# Mutating a minibinder against a Chthonomonas lytic transglycosylase

The target was a Chthonomonas protein annotated as "soluble lytic murein transglycosylase and related regulatory proteins".

Target sequence: MMSHLEATLARIQQIESRLQMLTNPPITSAAASAPDPNTLSGMMSSTDSPPTSIAPFPLTLQAALTNSSTTAPHFAPYIEGLINKYAALNGLSPNLVRAVIAQESDGNPKEVSNKGAMGLMQLMPEEVQEFGVTDPFDPEQNIAAGTRLLAGLLRKFNGSLPLALAAYNAGAHAVQKYNGIPPYPETQNYVRRILGMLGQQPPSP

Starting minibinder: EELVGDNVRLRRRLPFRYRGRDLTLPIYVLENDGEYTLIHLIVGNVTYEESLDIIRRVDPEFDEPPYRR

Here is the predicted structure of the unmutated complex.
Amino acid sequence: MMSHLEATLARIQQIESRLQMLTNPPITSAAASAPDPNTLSGMMSSTDSPPTSIAPFPLTLQAALTNSSTTAPHFAPYIEGLINKYAALNGLSPNLVRAVIAQESDGNPKEVSNKGAMGLMQLMPEEVQEFGVTDPFDPEQNIAAGTRLLAGLLRKFNGSLPLALAAYNAGAHAVQKYNGIPPYPETQNYVRRILGMLGQQPPSP
Amino acid sequence: EELVGDNVRLRRRLPFRYRGRDLTLPIYVLENDGEYTLIHLIVGNVTYEESLDIIRRVDPEFDEPPYRR
Repeated sequence: MMSHLEATLARIQQIESRLQMLTNPPITSAAASAPDPNTLSGMMSSTDSPPTSIAPFPLTLQAALTNSSTTAPHFAPYIEGLINKYAALNGLSPNLVRAVIAQESDGNPKEVSNKGAMGLMQLMPEEVQEFGVTDPFDPEQNIAAGTRLLAGLLRKFNGSLPLALAAYNAGAHAVQKYNGIPPYPETQNYVRRILGMLGQQPPSP
Repeated sequence: EELVGDNVRLRRRLPFRYRGRDLTLPIYVLENDGEYTLIHLIVGNVTYEESLDIIRRVDPEFDEPPYRR
């Protein structure tokens, strides 16, 4: 009788064996030395870039959701810098991005859900692959992809923040299927919590 | 093997070539209450459909991706 751990390790071993057959199908080559630890130009600890979060908002928008322009950070300074940078790049309020991060991971870049959502903005494996993320636990890569995802959902749902947030949590297909916020208590609470952080109330059904 | 979070480990990082592209299959294992779930990623220049095709070939126990949350 094989324990769950032993079964999992055997499955991993089979995956490795089958992957080798895909890369070198006719020849049982000794190409197993290939994990070049110094190679991955895509694995980047490119953390040496200075944070270039320059004032991303035009000052004319001070009547926006964040009229208090407070200097008190919610997360570590490097995460706050990334929030400002990628919110600006994607035409999002930094407060919106911050609220999503608070709800998804509470600022923990190593957060993983029991469904496999990963990192600060809780990217699912399909989103990691769709956006070309090489390390979903890298704060910059995660925020860059998550803000692109959120901005795309806002466009898809005609600027409706409640629908975009529902789609972020439940998937765009679910929002389309139900023509609105799906009848999922988790999704409804998700939308309400984020809008509450922004000082907005969800629209009446 | 690398501890990534409280209950997630990176167990393997498998580089491979596929149709002339250099790709990587990191195998993350999520452990919940004695249950183990593999998180399947393909890192590199592939579409989602290509990544699913590769995963299905190497892991016959692969199920459809879970719902978000």

All structures and binding effects described here were predicted by computation, not measured at the bench.

## 1. H40->F

The mutation H40->F, on the binder's third strand, came out behind in the prediction. The histidine had only grazed target R11 and P125, and with phenylalanine the binder could not be placed reliably. Such light contacts did not explain the loss. The starting design remained the reference.

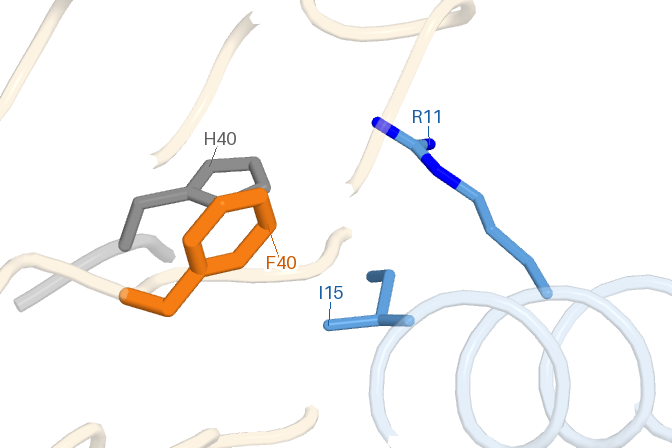
H40->F near target R11 and I15, with the old side chain gray, the new one orange and target residues blue. These views use one predicted model apiece and draw its polar contacts as dashes; the text counts only contacts that most of the models share.

## 2. R69->W

Predicted binding was weaker with R69->W at the binder's C-terminus. The arginine had brushed a polar patch of target E104, K115, Q122, N169 and E186. A bulky indole may have suited that surface poorly, but the variant gave no dependable pose to check, and it was dropped.

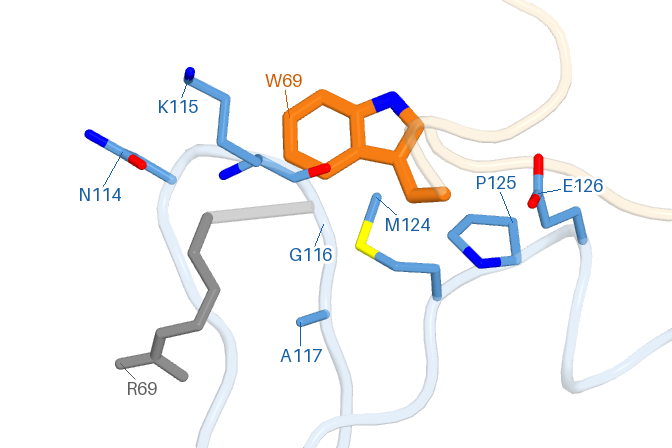
R69->W laid onto the earlier design's pose, with target N114 through A117 and M124 through E126.

## 3. F62->E

F62->E, in the loop after the binder's helix, underperformed in silico and was not kept. The phenylalanine had made only glancing contact with target R11. Glutamate could in principle pair with that arginine, yet no convincing complex emerged. Perhaps the ring had helped support the binder's own loop.

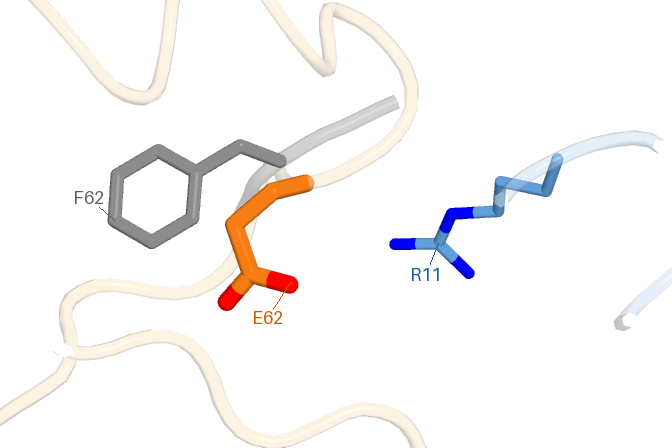
F62->E beside target R11.

## 4. Y67->R

Y67->R, in the binder's tail, was computed to be favorable. Where tyrosine had skimmed target K115 and M124, arginine lay against target E126 and formed a salt bridge, the likely source of the gain. Binder V8 also gained contact with target F137, binder P65 met target P125, and binder R68 hydrogen-bonded to the backbone of target N169. This variant became the reference.

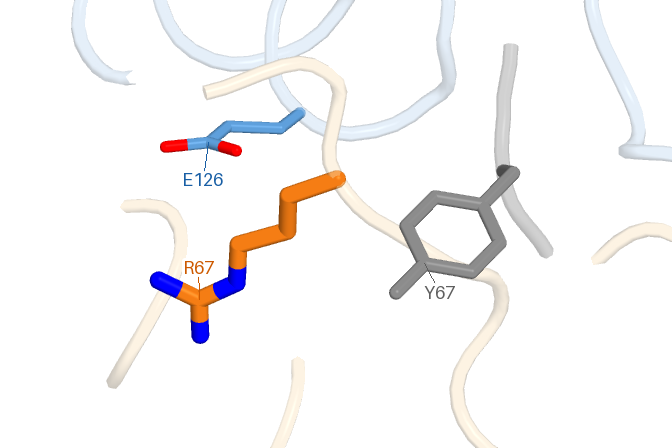
Y67->R with target E126, the old binder laid onto the new pose.

## 5. F16->W and E61->F

Together, F16->W on the first strand and E61->F in the loop after the helix came out far behind in the prediction. Binder F16 had rested on target L19 and T23, and binder E61 on target R11. The variant had no trustworthy pose and was discarded. Crowding by tryptophan and loss of an acid near arginine were both plausible causes, but could not be separated.

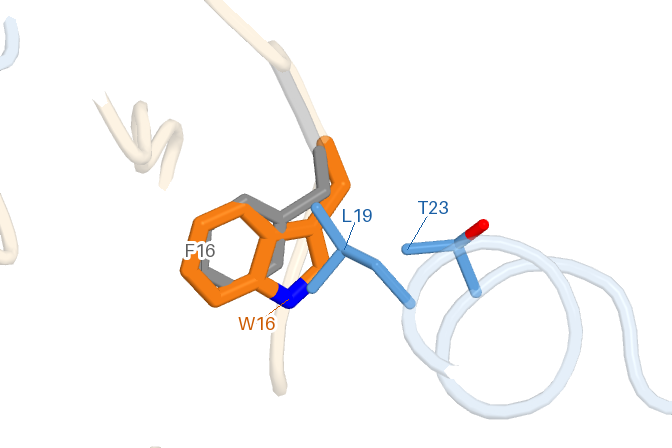
F16->W laid onto the earlier design's pose, with target L19 and T23.

## 6. D59->Y

The variant carrying D59->Y, just past the binder's helix, was expected to be a much weaker binder. Aspartate had formed a salt bridge with target R11 while touching target I15. Tyrosine removed the charge and added bulk, which probably explains why no clear binding mode remained. The reference kept D59.

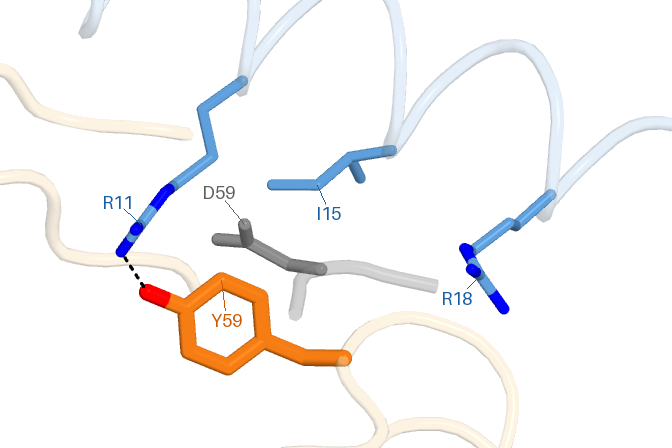
D59->Y with target R11, I15 and R18.

## 7. E61->D

E61->D left predicted binding about the same. The binder's glutamate had leaned on target R11, whereas the shorter aspartate hardly reached it. With the charge preserved, that packing seemed dispensable in this background. The reference did not change.

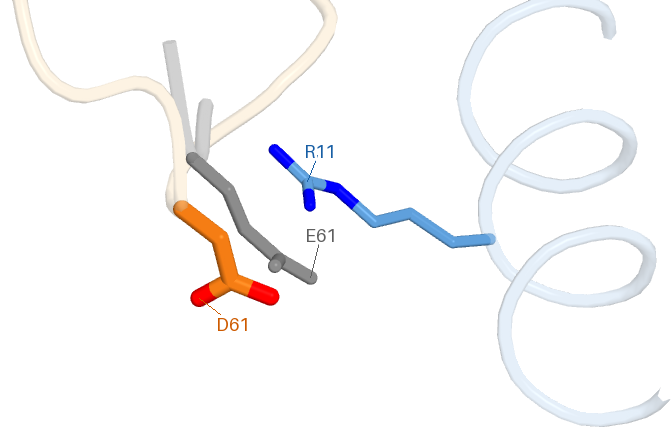
E61->D beside target R11.

## 8. V4->Y

In the binder's N-terminal loop, V4->Y was computed to be unfavorable. Valine had sat against target F137, while tyrosine only brushed target N108 and E111. Binder V8, I39 and L41 also lost their respective contacts with target F137, M118 and V128. A new backbone hydrogen bond between binder R69 and target A170 apparently could not offset the lost hydrophobic packing, so valine stayed.

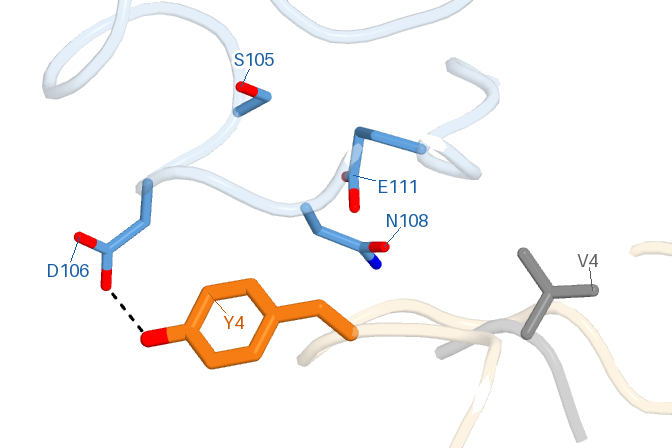
V4->Y with target S105, D106, N108 and E111, the old binder laid onto the new pose.

## 9. P26->L

Predicted binding was far stronger with P26->L on the binder's second strand, and this variant became the reference. Proline had made no consistent target contact, and leucine only grazed target T134, so direct contact explained little. The pose shifted: the backbone of binder E61 gained a hydrogen bond to target R11, while binder R11, I27 and L38 came away from target I12. Proline lacks an amide hydrogen and fits strands poorly, so replacing it may have regularized the sheet.

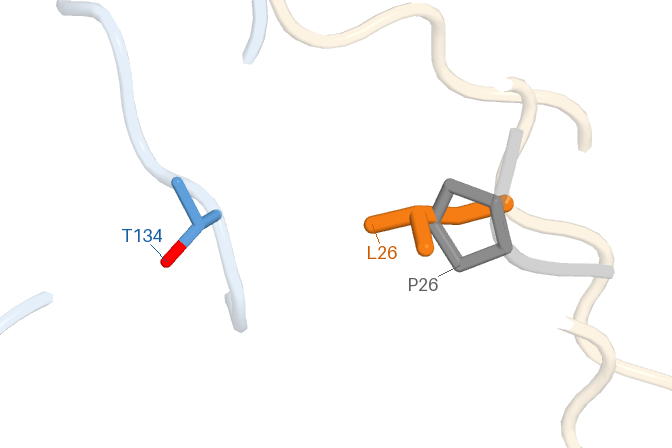
P26->L near target T134.

## 10. E61->D

On the new reference, E61->D underperformed badly in silico and was rejected. Binder E61 now engaged target R11 through packing, a salt bridge and a backbone hydrogen bond, and with aspartate the binder's placement became uncertain. The same mutation had been neutral in variant 7, suggesting that the shifted pose had come to depend on glutamate's reach.

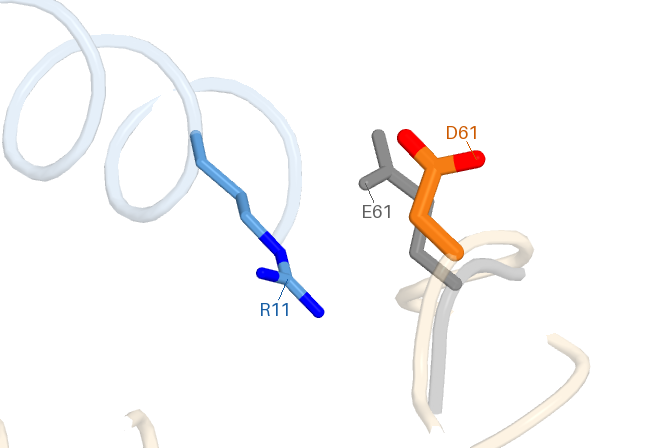
E61->D with target R11.

## 11. L30->Y and V58->I

Combining L30->Y on the second strand with V58->I in the helix made predicted binding much weaker. Binder Y30 kept leucine's contact with target V112 and added a hydrogen bond to the backbone of target N114. Binder I58 still met target I15, R18, L19 and L22, but lacked valine's backbone hydrogen bond to R18. Binder R12 also left target I12, and binder R17 lost its backbone hydrogen bond to target T23. The larger isoleucine may have disturbed the fit along this target helix, though neither mutation was tested alone. Both were dropped.

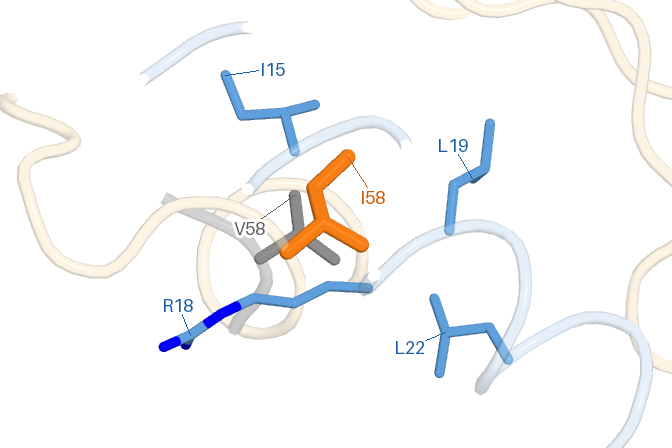
V58->I among target I15, R18, L19 and L22.

## 12. P66->S

The tail mutation P66->S came out about level in the prediction and was not carried forward. Proline had rested against target K115; serine only skimmed it and target M124. As the pose shifted, binder L30 met target N114, and binder I42 and R67 gained hydrogen bonds to target Q129 and Q122, respectively. In exchange, binder L41, V46 and R67 gave up packing or hydrogen bonding with target P125, Q129 and E126, respectively. The changes appeared to cancel.

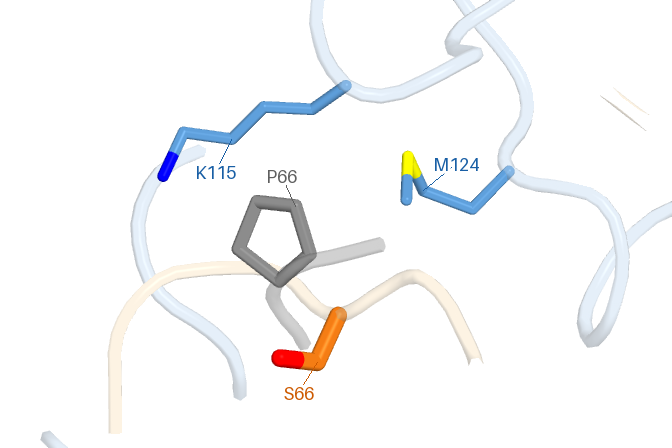
P66->S with target K115 and M124.

## 13. D22->N

D22->N, on the second strand, made no appreciable difference to predicted binding. The aspartate had no persistent target partner, and asparagine scarcely reached target N38, so charge at this peripheral site seemed unimportant. The reference was retained.

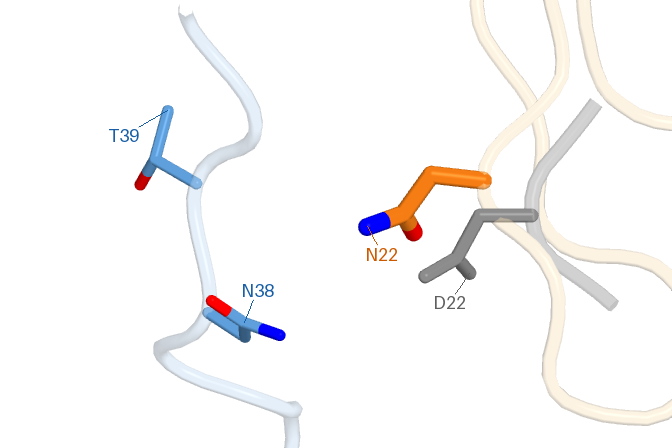
D22->N near target N38 and T39.

## 14. T37->S and H40->F

With both T37->S and H40->F on its third strand, the variant outperformed the reference in silico and replaced it. Neither threonine nor serine at binder position 37 held a target contact. Binder H40 had only brushed target R11 and I15, whereas phenylalanine settled against I15, a good hydrophobic match. Binder L38 regained target I12 as binder R12 lost it.

Yet H40->F alone had come out behind in variant 1. Any benefit from the ring therefore presumably depended on the mutations adopted since, or on T37->S, whose own contribution was not isolated.

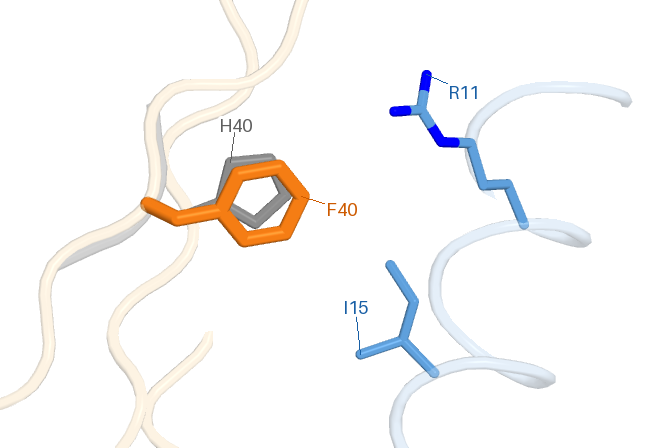
H40->F with target R11 and I15.

## 15. R67->Y

The reversion R67->Y was expected to give a weaker binder. The tail lost its packing and salt bridge with target E126, and tyrosine merely grazed target A170. Binder R69 gained target N169 but lost target A170 and Y184, and binder E61 lost its backbone hydrogen bond to target R11. Like variant 4, this pointed to the value of the charge pair, and arginine stayed.

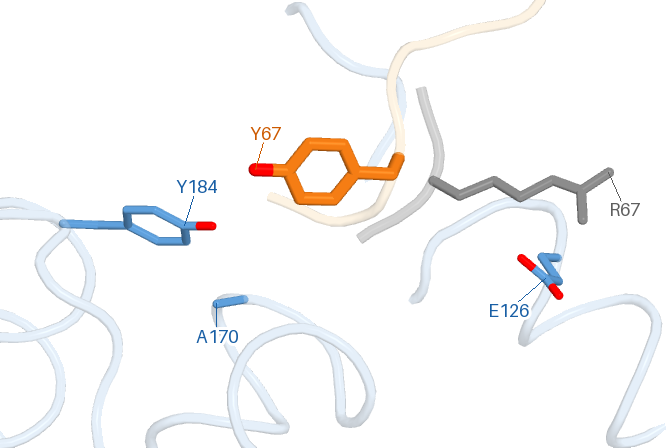
R67->Y with target E126, A170 and Y184.

## The final design and what the target wants

The best design was variant 14, carrying P26->L, T37->S, H40->F and Y67->R. It came out far ahead of the start in the prediction, with a confidently modelled interface.

Final minibinder: EELVGDNVRLRRRLPFRYRGRDLTLLIYVLENDGEYSLIFLIVGNVTYEESLDIIRRVDPEFDEPPRRR

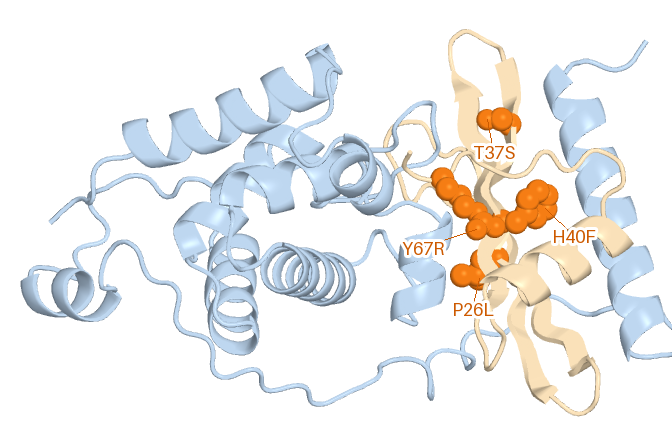
The final complex, with the target pale blue, the binder pale orange and side chains that differ from the start as orange spheres.

Along the target's N-terminal helix, the predictions favored covering I12, I15, L19 and L22 with hydrophobic side chains, supplied by binder L14, F16, Y18, L25, I27, L38, V58 and, in the final background, F40. Beside these, they favored acids facing target R11: aspartate at binder position 59 and the longer glutamate at 61.

On the target's other contact surface, the favored design placed nonpolar binder V8 and Y28 against target F137, and binder I39 and L41 against the patch around target M118 and V128. Its tail was basic, with R67 pairing with target E126 and R68 with target E127. Within the sheet, leucine was much preferred to proline at position 26.

The predictions argued against aromatic replacements at binder positions 4, 59, 67 and 69, glutamate at 62, and the paired mutations of variants 5 and 11. They also favored retesting a mutation after the design had changed, since outcomes at binder positions 40 and 61 depended on the surrounding sequence.